Designing a minibinder against a DUF924 protein

How can a small helical protein cover a surface where aromatic rings lie among charged groups? It has to bury the oily rings without stripping water from charges that then find no partner. That was the problem posed by this site on a DUF924 domain-containing protein from Alphaproteobacteria.

Our target had this sequence: MHKYASEILEFWFKKSKPIQWFDKNIKYDNLIKKNFLKQHKMAINGDFENWKNYAEESLALIILIDQFSRNIFRGNSKSFEFDYISLDFCKVGLEKSYHKELANNDQKLFFILPLIHSENVNDQKLAIELLNTNFINDSKFSDIKFFFQRHYEIIEKFGRFPHRNQILNRVSSQEEIDFLKTPYSSF

The starting binder, with 65 residues and two helices joined by a loop, read: KELTEEEMIERNQKREKELKRAIKQYRKKFLGEDDDSDDVDDIDLDDDQVPLGIYYLDRILEELK

Here is the predicted structure of the unmutated complex.
């Protein structure tokens, strides 16, 4: 395994606690930027395209883009600008069944997250299909199913995530403005 | 037993509050923040992540023990 891929996976799954994945915290964001900004720039330059040949290296690339972009560029449209790269790695890897080679459900879950971050309804449908076929026996299946279905419902209704409109300089429709006042509109 | 949509929203609101309380406890215990209040309304969750915090909540609470 490439040294950088090993370092990304170790940081995210072994050095980080799950609570750190959900806490909006500037110190954690700055730690990710300090350690991985160089590798992030290399990834967007295409330097890691050969990582597509292996399940774990594909997962490392997906985390580096899908997760670390949001930590490195928090509050900036660059958080989402490179999602097409992680989505491509996710879809190519799914065609090769890489998600079935991963060690545990944590790794499998982060492998498919680019699908539910997509503003494409077909990607959302694929995410739900994969959830139903790969996570049905997980003891917390109903929790994750609720959130996947919620993401799908938002994209089906609006074709985009209204909570991103401000950061992306997109003008919200009145229907989107009204939706943003309801619970679970921005998760 | 299948919960209604309203029952699922209420359940998840309660568990989201628990997650925010866990974050406050983590910040105090491991990051040195000094906040003894029970108020969690100022805790921001990463709102562009899949809200997996509820899925992970029981593991998070166990790790804080």
């Amino acid at each position: 395994m490439h040294k950088y891929a090993s370092e990304i996976l170790e940081f995210w799954f072994k050095k980080s606690k799950p609570i750190q994945w959900f806490d909006k915290n500037i110190k954690y964001d700055n730690l990710i930027k300090k350690n991985f900004l160089k590798q992030h720039k290399m990834a967007i330059n295409g330097d890691f395209e050969n990582w597509k040949n292996y399940a774990e290296e594909s997962l490392a690339l997906i985390i580096l883009i899908d997760q670390f972009s949001r930590n490195i560029f928090r509050g900036n449209s660059k958080s989402f600008e490179f999602d097409y790269i992680s989505l491509d790695f996710c879809k190519v890897g799914l065609e090769k069944s890489y998600h079935k080679e991963l060690a545990n459900n944590d790794q499998k879950l982060f492998f498919i997250l680019p699908l539910i971050h997509s503003e494409n309804v077909n990607d959302q449908k694929l995410a739900i299909e994969l959830l139903n076929t790969n996570f049905i026996n997980d003891s917390k299946f109903s929790d994750i199913k609720f959130f996947f279905q919620r993401h799908y419902e938002i994209i089906e209704k609006f074709g985009r995530f209204p909570h991103r409109n401000q950061i992306l300089n997109r003008v919200s429709s009145q229907e989107e403005i009204d939706f943003l006042k309801t619970p679970y509109s921005s998760f | 037993k299948e919960l209604t949509e309203e029952e699922m929203i209420e359940r998840n609101q309660k568990r989201e509050k628990e997650l925010k309380r866990a974050i406050k406890q983590y910040r105090k215990k491991f990051l040195g923040e000094d906040d003894d209040s029970d108020d969690v309304d100022d805790i921001d969750l990463d709102d562009d992540q899949v809200p997996l915090g509820i899925y992970y909540l029981d593991r998070i609470l166990e790790e804080l023990k």

Every structure here was predicted, and every verdict on binding was computed from those structures rather than measured.

In the first step, the R27D+E33R+D58E variant was predicted to bind less tightly than the start. Arg27, in the binder's first helix, had formed a salt bridge with target Asp23 and a hydrogen bond to the backbone of target Lys24. Aspartate instead set acid against acid, the likeliest culprit. Binder Arg33, in the loop, found no regular partner, while Glu58 preserved a bridge to target Lys140. The start remained the current lead.

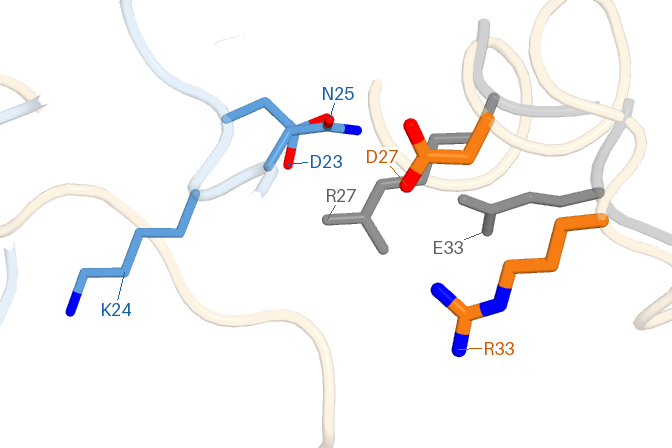
R27D and E33R beside target Asp23, Lys24 and Asn25, with old side chains gray, new ones orange and target residues blue. Only one of the repeated predictions is pictured each time, with dashes for its possible hydrogen bonds; the text follows the consensus of the predictions, so the two can differ.

Next came E5K+L19F+E63D, and the computed verdict was stabilizing for binding. In the first helix, binder Leu19 had lacked a consistent contact, whereas phenylalanine rested against target Phe22. Binder positions 5 and 63 only grazed the target, before and after. Pairing two rings may have helped, but three edits came together and the binder shifted its placement. This became the current lead.

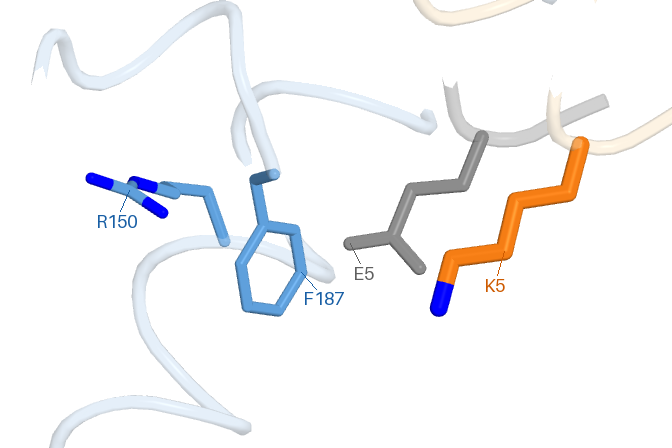
E5K with target Arg150 and Phe187.

F19V+P51V+D58T appeared, in the model, to impair binding severely. Binder Val19 still met target Phe22. In the second helix, however, Pro51 had touched target Phe146, Phe147 and Tyr184, and valine kept only Phe147, while binder Thr58 gave up the salt bridge to target Lys140. Either loss could have mattered, and the binder moved as well.

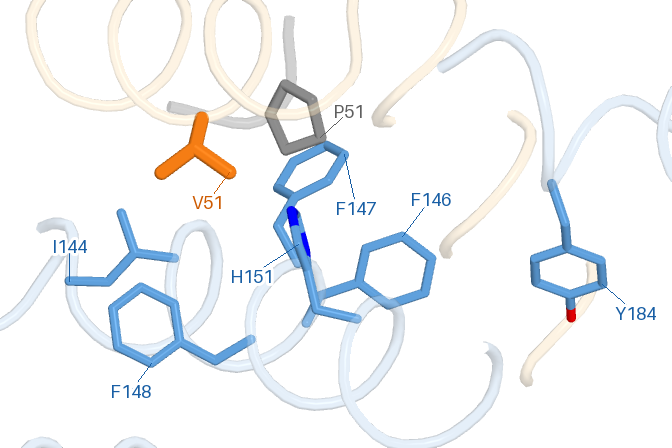
P51V among target residues including Phe146, Phe147 and Tyr184.

Predicted affinity after R11G+E16A+D63E was reduced. The first helix lost two polar links, from Arg11 to target Asp143 and from Glu16 to target Ser185, and glycine also tends to loosen helices. New contacts of binder Ala16 with target Phe187, and binder Glu63 with target Lys17, apparently did not compensate.

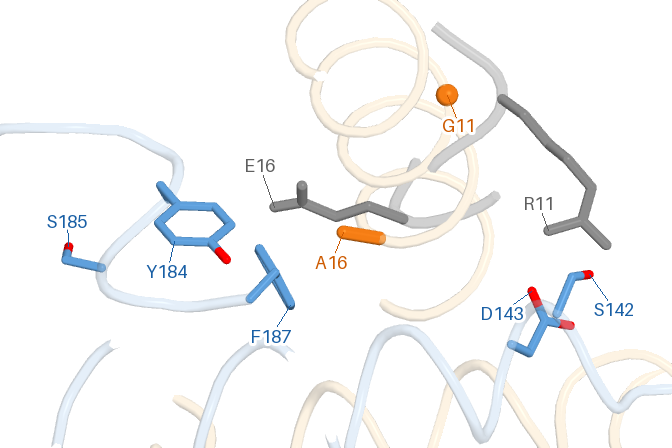
E16A and R11G near target Asp143, Tyr184, Ser185 and Phe187.

The Y56F+R59Q+D63N variant was expected to bind far less tightly than the current lead. From the second helix, Tyr56 and Arg59 had both held target Asp106, by a hydrogen bond and a salt bridge respectively. Phenylalanine still lay against target Trp21 and Phe22, but both polar links vanished, while binder position 63 stayed peripheral. Covering a carboxylate while removing its partners was probably costly.

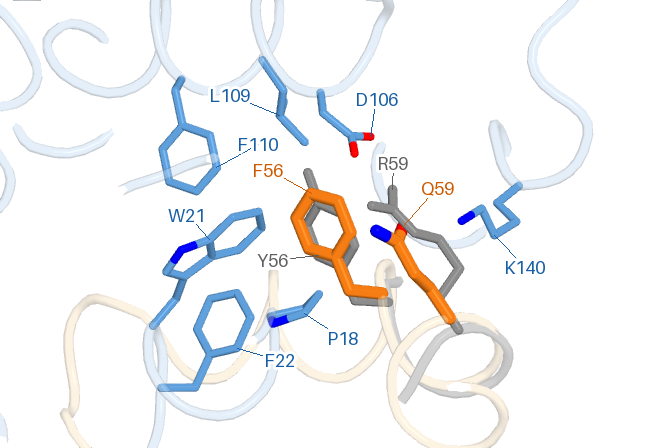
Y56F and R59Q near target Pro18, Trp21, Phe22 and Asp106.

The following step, L31S, was computed to destabilize binding. Late in the first helix, Leu31 had leaned on target Asn25, and serine hydrogen-bonded to it instead. Such a bond competes with water and may have repaid little. Elsewhere, binder Asp46 lost its bridge to target Lys24.

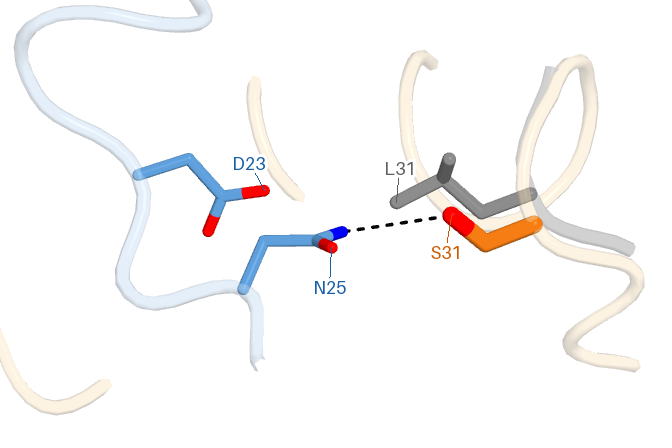
L31S with target Asp23 and Asn25.

N12D+I23V+Y26I appeared to weaken predicted binding greatly. Binder Asp12 still touched target Phe146 but brought a negative charge near target Asp143. Farther along the first helix, the smaller Val23 only brushed target Ile19 and Asp23, and Ile26 kept the former but lost the latter. Repulsion and thinner packing may both have contributed.

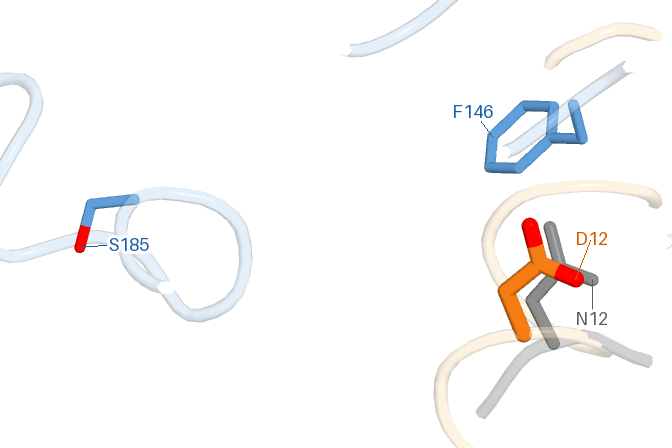
N12D with target Phe146 and Ser185.

Modelled affinity after R15H fell. Arg15, in the first helix, had bridged to target Asp143, despite lying near positive target Lys140. Histidine, shorter and mostly uncharged, made no lasting contact. Losing that bridge may have mattered, though other contacts rearranged too.

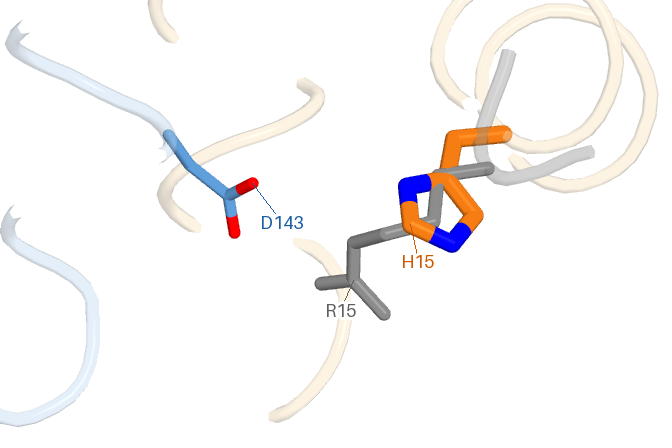
R15H with target Asp143.

The P51L variant was predicted to bind more tightly than the current lead. Leucine kept proline's contacts with target Phe146, Phe147 and Tyr184 and added Phe187. It plausibly filled this aromatic cluster better, and it suits a helix well. The gain came even though binder Arg15 lost its salt bridge, and here a single edit could take the credit. P51L joined the current lead.

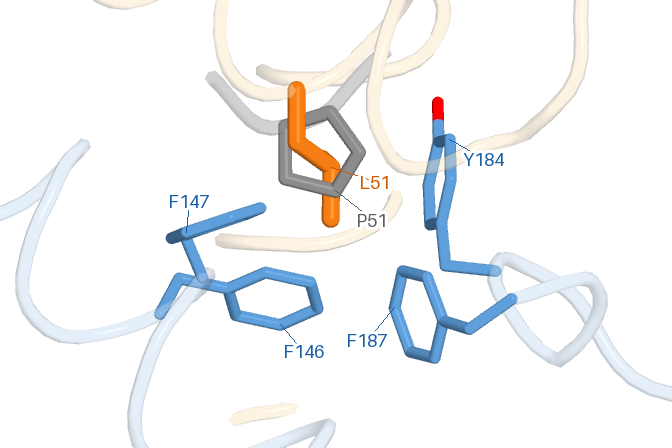
P51L among target Phe146, Phe147, Tyr184 and Phe187.

For A22D, the computed verdict was neutral. This first-helix position only skimmed target Ile19 with either side chain, so the new charge could probably stay in water. The edit was not kept.

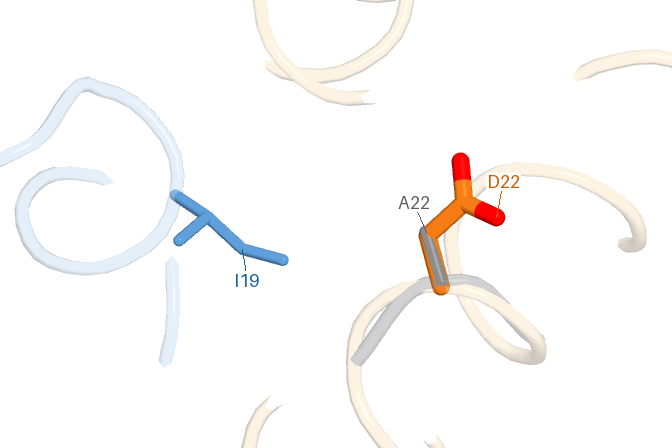
A22D beside target Ile19.

Y55L appeared to have essentially no effect on modelled binding. In the second helix, Tyr55 had hydrogen-bonded to target Asp138 and touched target Leu109, Lys140, Asp143 and Ile144. Leucine retained only Lys140 and Ile144. Perhaps that nonpolar contact sufficed: a well-connected residue need not be irreplaceable. The current lead kept its tyrosine.

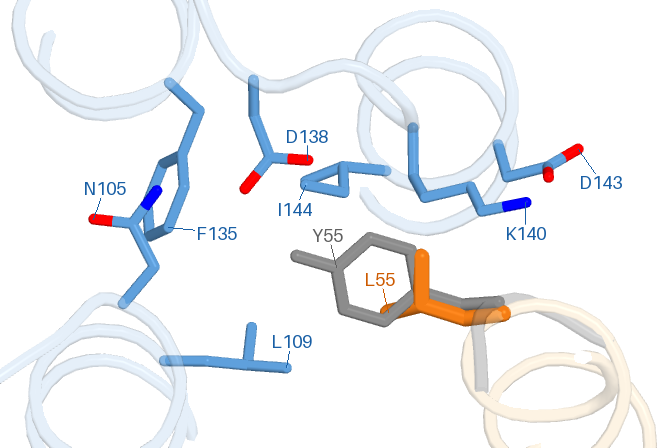
Y55L near target Leu109, Asp138, Lys140 and Ile144.

Expected affinity after Q49F was about unchanged. Early in the second helix, Gln49 had hydrogen-bonded to the backbone of target Phe22 and Asp23. Phenylalanine lay against both residues and target Lys24, apparently an even trade of polar bonds for packing, and it was not carried forward.

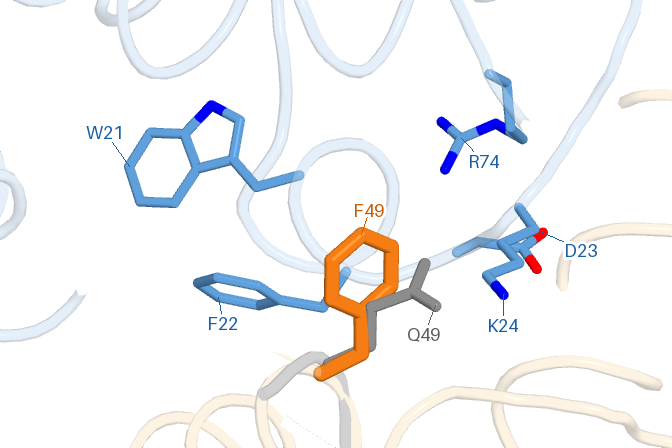
Q49F near target Phe22, Asp23 and Lys24.

The K5W+Q49D+L52Y variant was predicted to bind less tightly than the current lead. Binder Trp5 exchanged a salt bridge with target Glu153 for contact with target Phe146 and Arg150, and binder Asp49 lost glutamine's hydrogen bonds. In the second helix, Tyr52 kept leucine's contacts with target Phe22 and Phe147 and reached target Leu113. Its hydroxyl may have been unwelcome among such oily neighbors, but no variant isolated that edit.

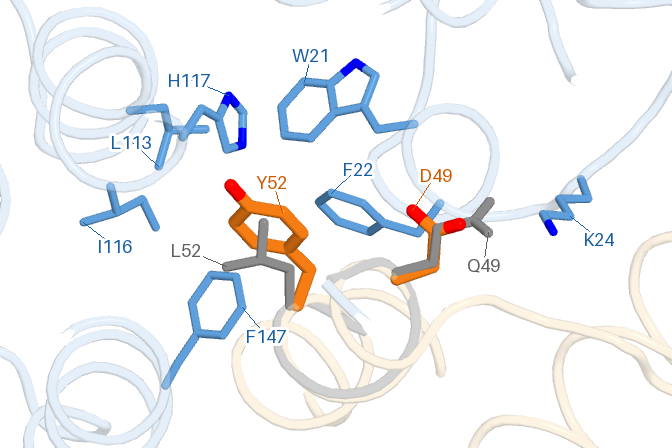
L52Y and Q49D near target Phe22, Lys24, Leu113 and Phe147.

Then came Q13D+V50F+D58V, computed to be strongly destabilizing for binding. Binder Asp13 kept a backbone hydrogen bond to target Tyr184 but no longer nestled against it, while binder Phe50 gained contact with target Tyr184 and Phe187. Binder Val58 still touched target Lys140 but could not pair with its charge. That bridge had again disappeared in a large predicted setback, which was suggestive, though other edits were present both times.

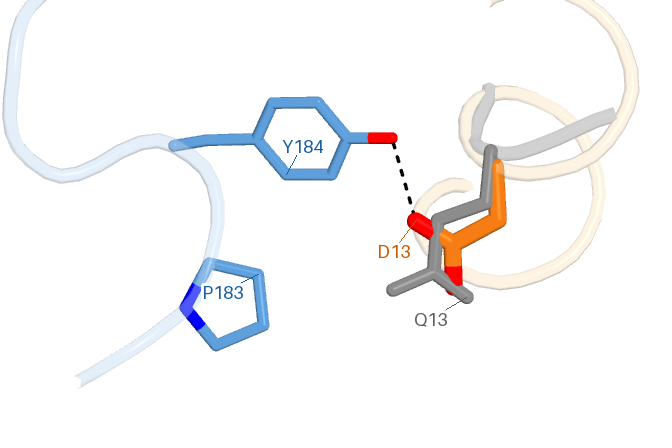
Q13D with target Pro183 and Tyr184.

Predicted affinity after K5Q stayed about level. Near the beginning of the first helix, Lys5 had been attracted to target Glu153 but close to positive target Arg150. Glutamine hydrogen-bonded to that glutamate, so removing attraction and repulsion together may have balanced out. The lysine stayed.

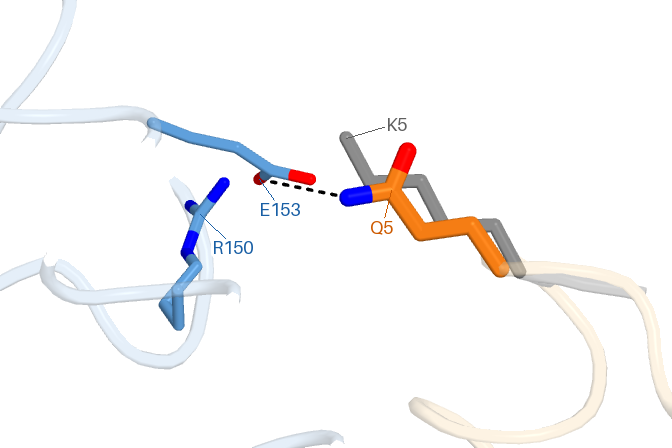
K5Q with target Arg150 and Glu153.

The R15L+Q49S+L51M variant was modelled to bind about as tightly as the current lead, which stood. Binder Met51 reached the same target rings as leucine, as one might expect of another flexible, nonpolar chain. Binder Ser49 kept contact with target Phe22 without the hydrogen bonds. Binder Leu15 found no partner, but arginine there had already lost its bridge, so perhaps little was left to lose.

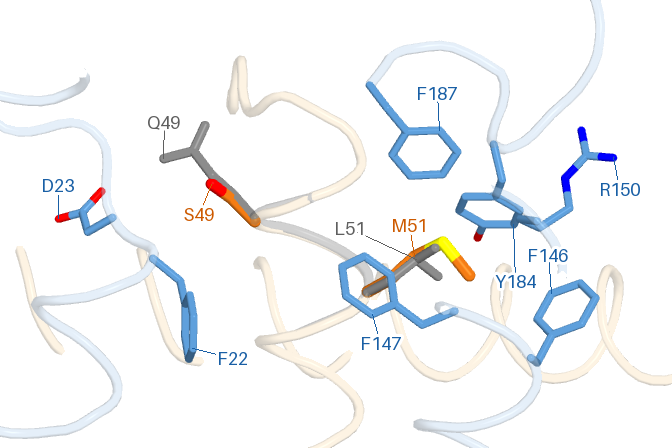
L51M and Q49S near target Phe22, Phe146, Phe147, Tyr184 and Phe187.

For R15Y+L51Y+D63S, the computed verdict was destabilizing. Binder Tyr51 kept the aromatic contacts and added a hydrogen bond to target Tyr184, but binder Asn12 lost its hold on that same residue. Binder Tyr15 and Ser63 made little or no contact. The larger ring may have crowded the cluster, although the contacts did not settle the cause.

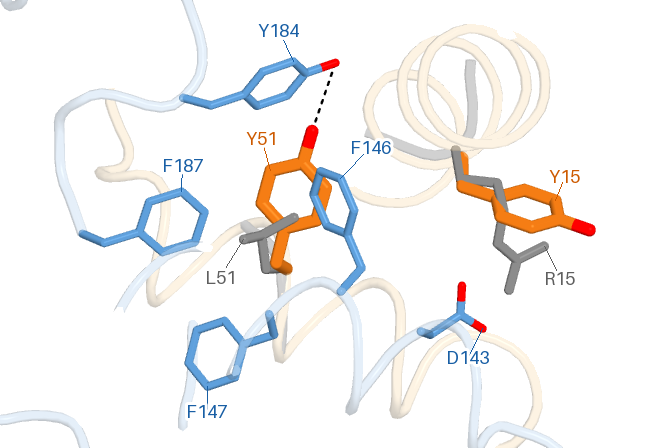
L51Y and R15Y near target Asp143, Phe146, Phe147, Tyr184 and Phe187.

The best design overall therefore carried E5K+L19F+P51L+E63D, and it was predicted to bind far better than the start, with a confidently modelled interface.

Its sequence was: KELTKEEMIERNQKREKEFKRAIKQYRKKFLGEDDDSDDVDDIDLDDDQVLLGIYYLDRILEDLK

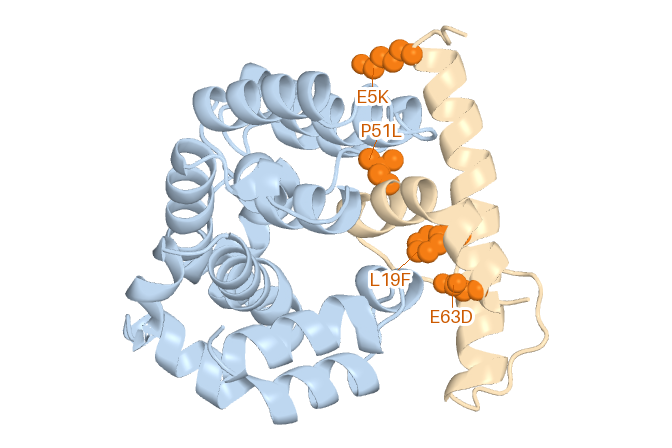
The final complex, with the target pale blue, the binder pale orange and side chains that differ from the start as orange spheres.

So what did this target want? The predictions most clearly favored a flexible, nonpolar side chain at binder position 51, leucine or perhaps methionine, against target Phe146, Phe147, Tyr184 and Phe187. Combined edits suggested, less firmly, keeping binder Phe19 and Leu52 against target Phe22, and binder Ile23 and Tyr26 against target Ile19. They also favored partners for the target's charges: binder Tyr56 and Arg59 for Asp106, binder Asp58 for Lys140, binder Arg27 for Asp23, and binder Arg11 for Asp143.

Binder positions 5, 22, 49 and 55 tolerated the single edits tried, whereas histidine at 15 and serine at 31 were disfavored. More broadly, the predictions argued against placing acids beside target Asp23 or Asp143, abandoning target Asp106 or Lys140, and giving up contact with the aromatic cluster.